# Designing a minibinder for a TACK group aspartyl protease

The target is an aspartyl protease from the TACK group.

Target sequence: MLEPLIRENDMGKTMITIKLYGPSGTAELESLVDTGVTFTKISRSLASKIGLKPKRNILTQVATGEFVSRSAGTLEGELEGVKDLIPVVIGEDHEPAVIGYTTLEILGFKVNPITEKLESTHAVEY

Starting minibinder: MEEKYKKLSPEGKRVARKFFRILERNPNLPPYTPDPGKPIDKEGVRKMTFDESMDFFLDLLKDQ

Computed backbone of the complex, before any changes:
């Protein structure tokens, strides 16, 4: 069965599935999109599995409103044939993954401000 | 910051320029940093400046 790579869940939230390519393997990440979040967050287990090598720490804000330091790096991400390096942060395994704003822009997507749905920008010829 | 950019491979430079263009289009795109000498909480945290954000992205691309 073919699953759409961009879909809505039962509550109308946008979900995408991206491929992630690391030095030690690849993975598919199905996650909510949140355009209010700057960086894609992946779990520690996933980061370890594909061999993400963090380069620097950065502060992120967790759901409680607190700021925590997280390791950050880059991975190749791919959606609908567009593949490029994306910035990611590492979260704990109990935390949900999220696809952030910079990943969407890097891979050529934006949120339509009228429909509030994800749209490809790379399909427009100039 | 210029020295970090110069050390990137051609591919690393391409990716860096893409990050910078995204940052330019979205000036409210903040990584956060602690204020010096303050605790990490709402009062002790601020958005990075544009230059600091560019430097952050260059750090992520180290060895590219």
């Amino acid at each position: 069965m073919l699953e759409p790579l961009i879909r809505e869940n039962d509550m109308g939230k946008t979900m995408i599935t991206i491929k992630l390519y690391g030095p030690s393997g690849t993975a598919e990440l199905e996650s909510l999109v949140d355009t209010g979040v700057t960086f894609t967050k992946i779990s520690r287990s996933l980061a370890s599995k594909i061999g993400l090598k963090p380069k620097r720490n950065i502060l992120t804000q967790v759901a409680t409103g607190e700021f925590v330091s997280r390791s950050a790096g880059t991975l190749e991400g791919e959606l609908e044939g567009v593949k490029d390096l994306i910035p990611v942060v590492i979260g704990e395994d109990h935390e949900p993954a999220v696809i952030g704003y910079t990943t969407l822009e890097i891979l050529g997507f934006k949120v339509n401000p009228i429909t509030e749905k994800l749209e490809s920008t790379h399909a427009v010829e100039y | 910051m210029e020295e970090k950019y110069k050390k990137l491979s051609p591919e690393g430079k391409r990716v860096a320029r893409k990050f910078f263009r995204i940052l330019e289009r979205n000036p409210n795109l903040p990584p956060y940093t602690p204020d010096p000498g303050k605790p990490i909480d709402k009062e002790g945290v601020r958005k990075m400046t544009f230059d600091e954000s560019m430097d952050f992205f260059l750090d992520l691309l180290k060895d590219q």

All structures and changes in binding described here come from computation, not experiment.

## Mutant 1

How does Met1→Gln + Gly12→Ala + Pro30→Lys + Asp41→Ser in the binder compare with the starting design?

Predicted binding is essentially unchanged. Positions 1, 12 and 30 make no steady target contact before or after, and position 41 only grazes target Phe67, which probably explains the tolerance. The starting sequence remains the working design.

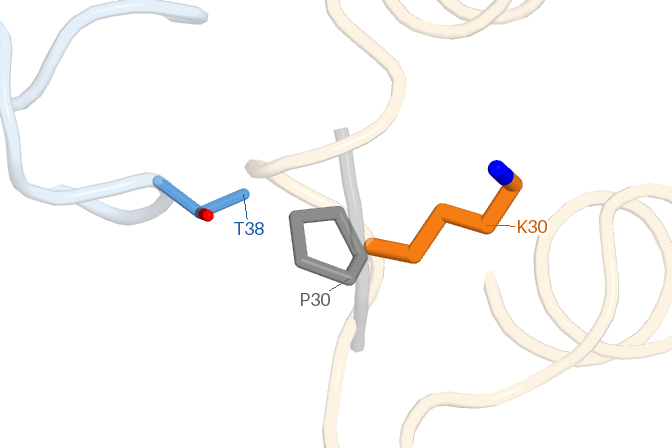
Pro30→Lys near target Thr38, with the old side chain gray, the new one orange and the target blue. In every panel, a dashed line is a polar contact in that particular model; only those that persist from model to model count as bonds in the text.

## Mutant 2

What follows from Ile22→Asn + Tyr32→Val + Val45→Phe + Leu60→Glu?

Predicted binding is greatly reduced, and the swaps are dropped. No reliable pose emerges, so the new contacts are unknown. Binder Ile22 lay against target Glu105 and Ile106, and binder Leu60 against target Ala72, Gly73, Thr74 and Pro87. Polar replacements plausibly suit these sites poorly, but no swap is isolated.

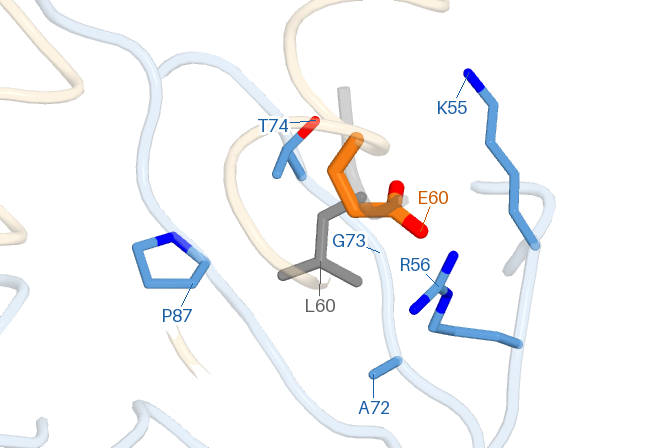
Leu60→Glu with target Lys55, Arg56, Ala72, Gly73, Thr74 and Pro87.

## Mutant 3

What does Phe19→Tyr do in helix 2?

It is predicted to improve binding, and the mutant becomes the working design. The ring still packs against target Pro87 and Ile106, and now a hydrogen bond reaches the backbone of target Leu85. The added hydroxyl seems to supply a polar contact while preserving the ring's packing.

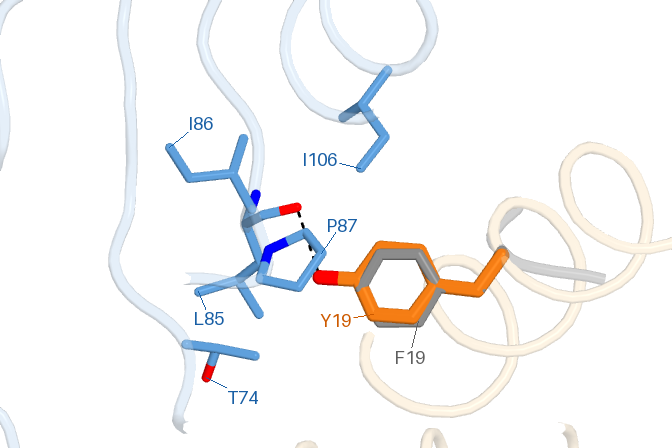
Phe19→Tyr with target Thr74, Leu85, Ile86, Pro87 and Ile106.

## Mutant 4

How does Lys18→Glu + Tyr32→Ala + Asp41→Asn + Met48→Tyr fare?

It is a poorer predicted binder and is set aside. Binder Lys18 formed a salt bridge with target Asp84 and both packed and hydrogen-bonded with target Ile106; glutamate instead puts like charges together. Binder Ala32 gives up tyrosine's packing on target Leu59 and Phe67. These losses may outweigh the new hydrogen bond from binder Tyr48 to target Arg56.

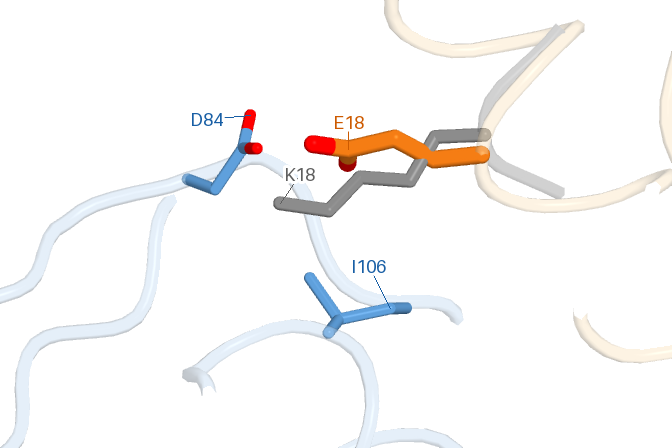
Lys18→Glu with target Asp84 and Ile106.

## Mutant 5

What is the effect of Val15→Thr in helix 2?

The swap is expected to reduce affinity and is not kept. Valine packed against target Leu85, whereas the similarly sized threonine hydrogen-bonds to target Asp84. The salt bridge from binder Arg14 to that aspartate also disappears, so the new bond probably costs more than it returns.

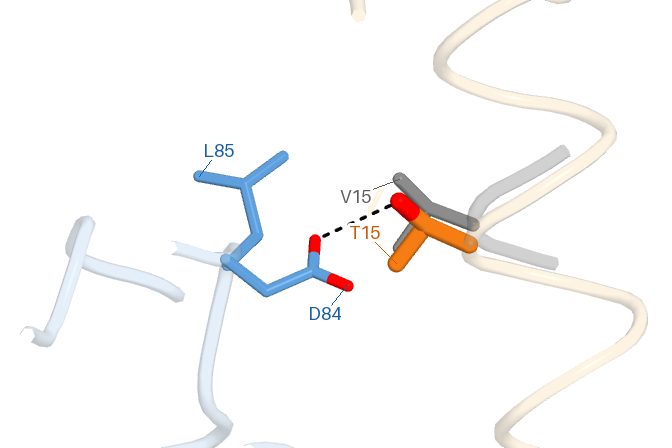
Val15→Thr with target Asp84 and Leu85.

## Mutant 6

What happens with Glu11→Ser, also in helix 2?

It is computed to be unfavorable, so the working design stands. Serine removes a negative charge near target Asp84 but makes no steady contact, and binder Asn26 loses its hydrogen bond to target Glu105. Relieving repulsion would ordinarily help, and the contacts offer no clear explanation.

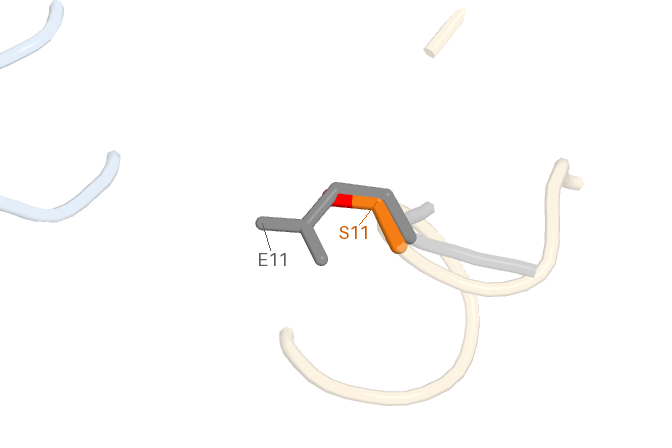
Glu11→Ser, with no target residue close enough to draw.

## Mutant 7

Where does Leu29→Glu + Pro34→Lys + Phe57→Met + Leu60→Met lead?

The set is predicted to impair binding severely and is discarded. Binder Leu29 packed on target Thr38 and Thr102, and binder Pro34 on target Leu59; their charged replacements make no steady contact. Both methionines still pack, but the pose shifts and binder Pro31 leaves target Phe39 and Ile58. Losing nonpolar loop contacts is a likely cause.

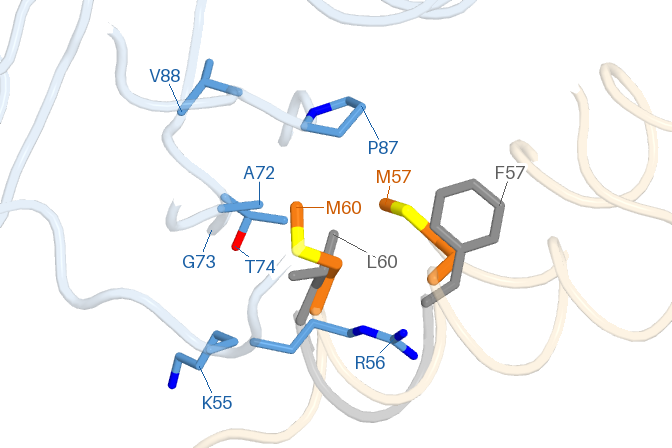
Leu60→Met + Phe57→Met with target Lys55, Arg56, Ala72, Gly73, Thr74, Pro87 and Val88.

## Mutant 8

What comes of Glu11→Ser + Pro34→Val + Asp41→Thr + Phe57→Met?

Predicted binding is improved, and all four swaps join Tyr19 in the working design. Binder Ser11 now packs on target Leu85, Val34 retains the contact with target Leu59, and flexible Met57 reaches target Pro87 as well as Phe39. Binder Tyr19 moves to target Phe39 and Thr102, giving up its hydrogen bond.

No single swap earns the credit. Since Glu11→Ser alone was computed to be unfavorable, either its effect depends on context or the other swaps outweigh it.

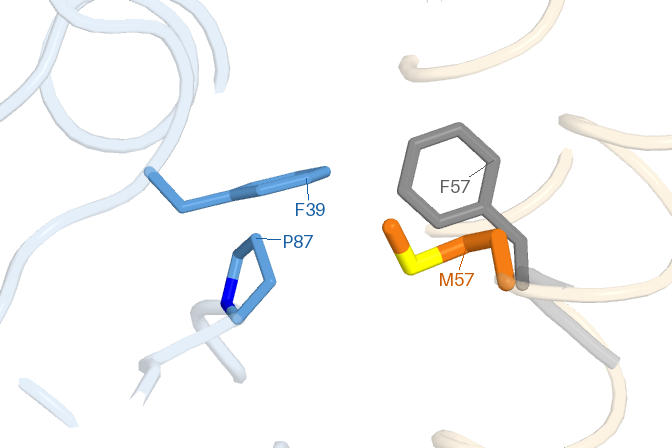
Phe57→Met with target Phe39 and Pro87.

## Mutant 9

How does Asn26→Gln + Leu29→Phe + Phe56→Tyr + Leu60→Phe compare?

It is a much poorer predicted binder and is not adopted. Binder Gln26 loses asparagine's hydrogen bond to target Tyr101, and Phe29 leaves target Thr38. Binder Phe56 nestled among target Phe39, Arg56, Ile58 and Ala72; tyrosine keeps only the Ile58 packing, though it bonds to the backbone of target Asn57. Salt bridges from binder Asp55 and Asp59 to target Arg56 also vanish. The larger side chains may fit this surface less well.

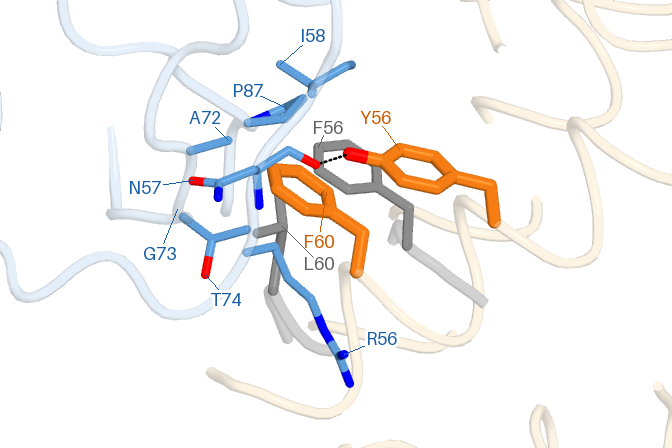
Leu60→Phe + Phe56→Tyr with target Arg56, Asn57, Ile58, Ala72, Gly73, Thr74 and Pro87.

## Mutant 10

What results from Pro31→Asp + Thr41→Asp + Ser53→Ala + Met57→Phe?

Affinity is expected to fall sharply, and the working design stays. Binder Pro31 packed on target Phe39 and Ile58, while aspartate keeps only Ile58. Positions 41 and 53 remain peripheral, and binder Phe57 touches the same residues as methionine. A charge replacing a rigid ring at a hydrophobic patch is the leading suspect, though it is not tested alone.

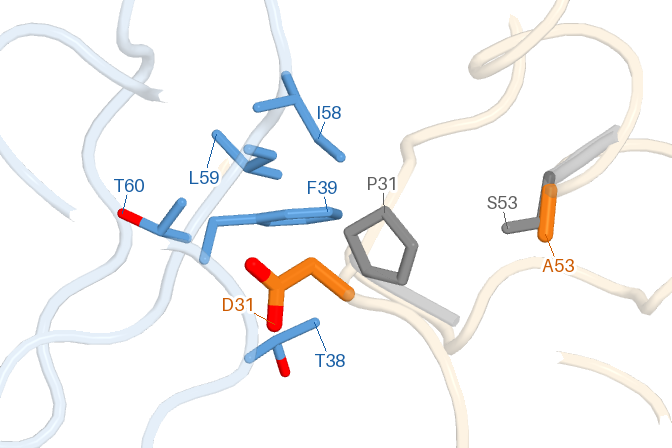
Pro31→Asp + Ser53→Ala with target Thr38, Phe39, Ile58, Leu59 and Thr60.

## Mutant 11

How does the binder respond to Tyr19→Met?

Predicted binding is reduced, so tyrosine stays. Methionine keeps the contact with target Thr102 but trades target Phe39 for Ile106, and binder Val15 loses its own hold on Ile106. A broad aromatic ring may fill this site better than a slender chain.

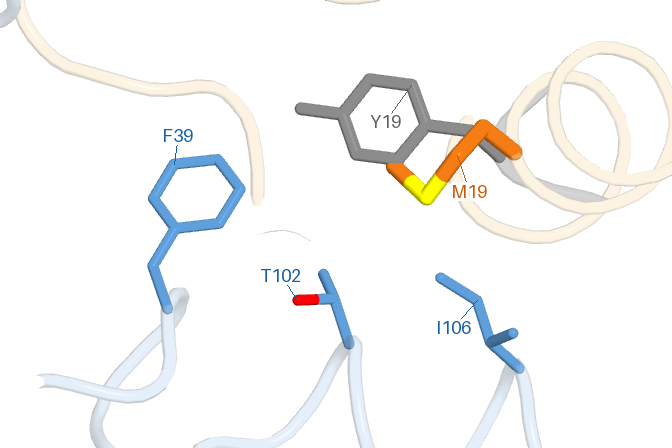
Tyr19→Met with target Phe39, Thr102 and Ile106.

## Mutant 12

What does Val45→Phe do in the binder's long loop?

It is predicted to impair binding and is left behind. Valine packed on target Phe67, and phenylalanine reaches target Leu59 as well. However, binder Ile40 loses its contact with Leu59, suggesting that the ring displaces a neighbor instead of filling empty space.

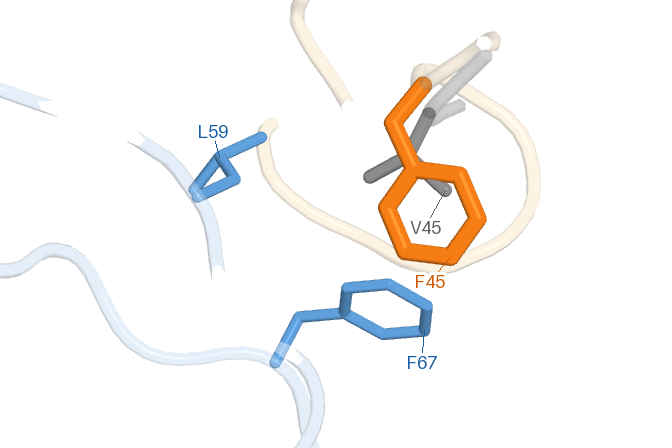
Val45→Phe with target Leu59 and Phe67.

## Mutant 13

What is the outcome of Tyr19→Phe + Arg25→Tyr + Val45→Leu + Lys62→Arg?

The combination is computed to be strongly unfavorable and is dropped. Positions 19, 45 and 62 keep their contacts, but binder Tyr25 cannot replace arginine's salt bridge with target Glu105. Neighboring Asn26 also loses its hydrogen bond to target Tyr101. Those polar losses may account for much of the decline.

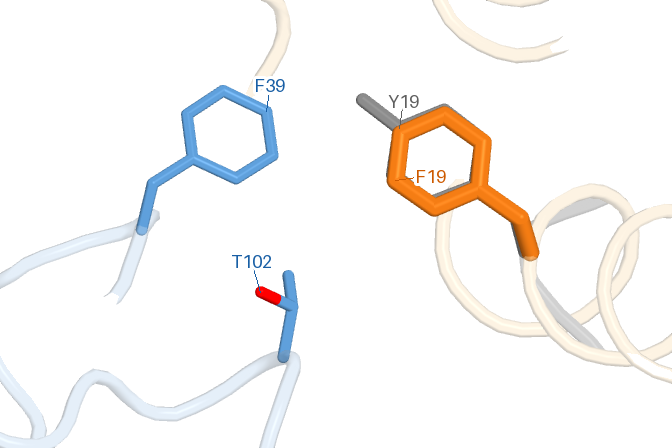
Tyr19→Phe with target Phe39 and Thr102.

## Mutant 14

How does Ile22→Leu + Pro31→Ile + Leu61→His + Gln64→Thr perform?

It is expected to reduce affinity and is not carried forward. Binder Leu22 adds target Thr102, Ile31 adds target Thr38, and His61 keeps leucine's partners. The shorter Thr64, though, loses glutamine's hydrogen bonds to target Thr74 and its packing on target Leu85. The extra packing apparently fails to compensate.

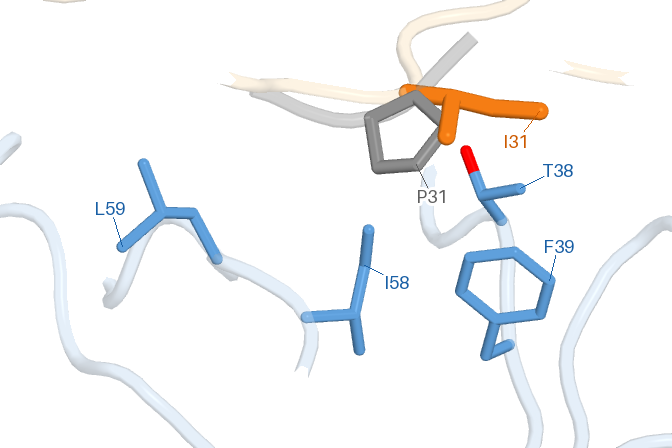
Pro31→Ile with target Thr38, Phe39, Ile58 and Leu59.

## Mutant 15

What happens with Leu29→Arg + Asp55→Arg + Met57→Ser + Leu60→Phe?

Predicted binding drops steeply, leaving the working design in place. Reversing the charge at binder position 55 removes a salt bridge with target Arg56, and Ser57 appears too small to reach target Phe39 and Pro87. Binder Arg29 leaves target Thr38, while Phe60 loses leucine's backbone hydrogen bond to target Thr74. Any of these could contribute.

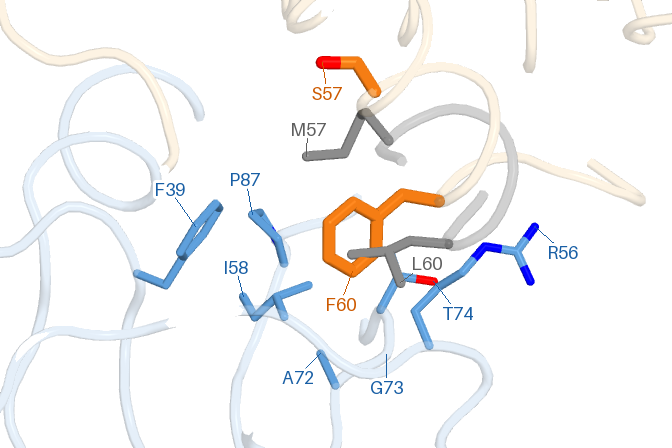
Leu60→Phe + Met57→Ser with target Phe39, Arg56, Ile58, Ala72, Gly73, Thr74 and Pro87.

## Mutant 16

What is the effect of Met1→Gln + Lys4→Leu + Val15→Phe + Tyr19→Phe?

This is a poorer predicted binder, and it is passed over. Positions 1 and 4 stay clear of the target. Binder Phe15 extends beyond valine's partners, target Leu85 and Ile106, to Thr74, Ile86 and Pro87. Meanwhile binder Phe19 loses target Thr102, and Met57 loses target Phe39 and Pro87. The bulkier residue at 15 may crowd its neighbors.

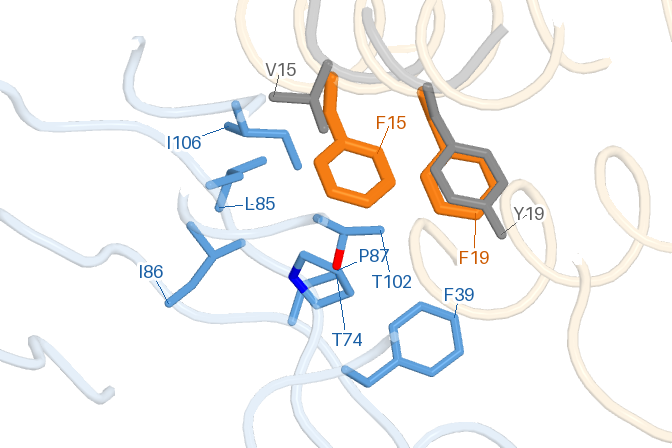
Val15→Phe + Tyr19→Phe with target Phe39, Thr74, Leu85, Ile86, Pro87, Thr102 and Ile106.

## Mutant 17

How does Arg14→Glu + Tyr19→His + Asn26→Glu + Tyr32→Asn turn out?

It is predicted to impair binding greatly and is discarded. Binder Glu14 forfeits the salt bridge with target Asp84, and Glu26 the hydrogen bond to target Tyr101. Smaller and more polar than tyrosine, binder His19 only brushes target Thr102, and Asn32 scarcely reaches target Leu59 and Phe67. The damage is probably shared.

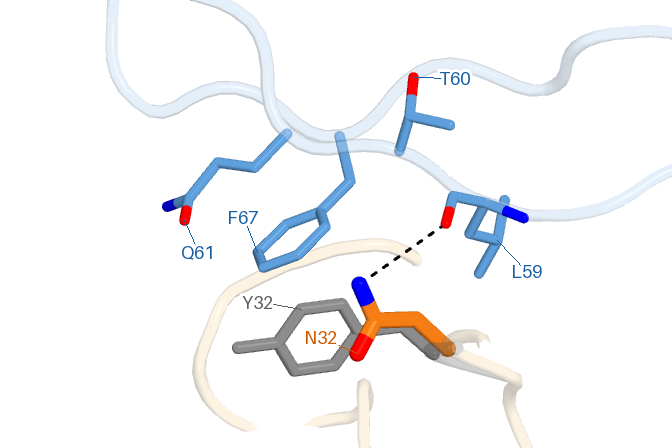
Tyr32→Asn with target Leu59, Thr60, Gln61 and Phe67.

## Mutant 18

What follows from Leu29→Ile + Thr41→Phe + Leu61→Gln + Gln64→Lys?

The set is computed to be highly unfavorable and is not kept. Binder Leu29 packed on target Thr38 and Tyr101, while Leu61 and Gln64 engaged target Thr74 and Leu85. Both regions may be disturbed, but without a trustworthy pose the cause remains open.

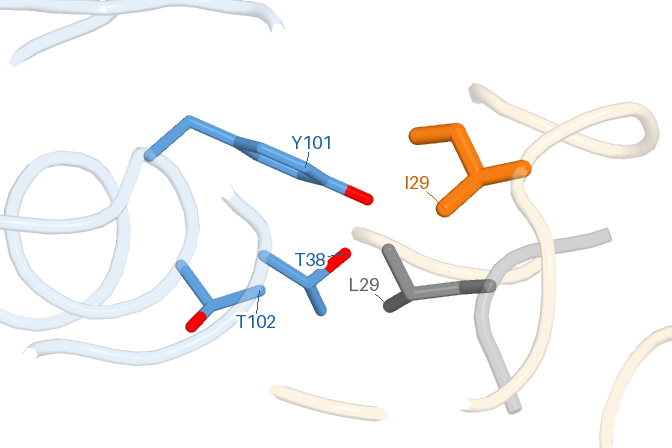
Leu29→Ile with target Thr38, Tyr101 and Thr102.

## What this target wants from a binder

The best design is mutant 8, carrying Glu11→Ser + Phe19→Tyr + Pro34→Val + Asp41→Thr + Phe57→Met. It is a far better predicted binder than the start, with a confidently modelled interface.

Final sequence: MEEKYKKLSPSGKRVARKYFRILERNPNLPPYTVDPGKPITKEGVRKMTFDESMDFMLDLLKDQ

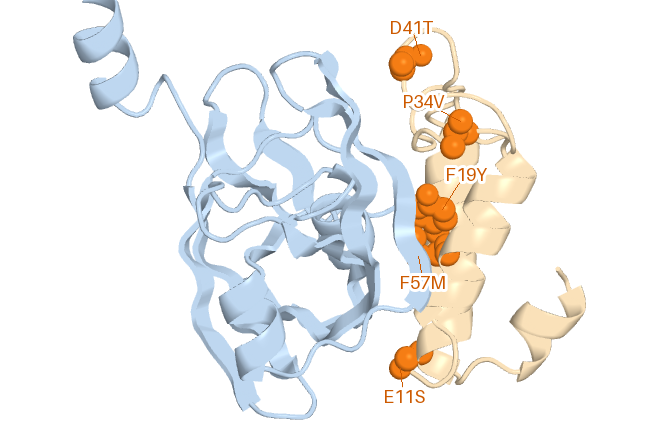
The final complex, with the target pale blue, the binder pale orange and side chains that differ from the start as orange spheres.

The predictions favor a nonpolar core. Binder Phe56, Met57 and Leu60 cover target Phe39, Ile58, Ala72 and Pro87. In helix 2, compact Val15 meets target Leu85 and Ile106, and aromatic Tyr19 meets target Phe39. In the loop, binder Leu29 rests on target Thr38 and Tyr101, Pro31 on Phe39 and Ile58, and Tyr32, Val34, Ile40 and Val45 on the Leu59 and Phe67 patch.

Around that core, they favor complementary polar groups: binder Arg14 and Lys18 for target Asp84, Arg25 for target Glu105, and Asp55 and Asp59 for target Arg56. Binder Asn26 and Gln64 hydrogen-bond to target Tyr101 and Thr74, respectively.

They disfavor breaking those salt bridges, putting charges at nonpolar loop contacts, and adding bulk where neighbors already pack. Single swaps support tyrosine at 19 and valine at 15 and 45; the other preferences are inferred from contacts and combined swaps, and are less certain.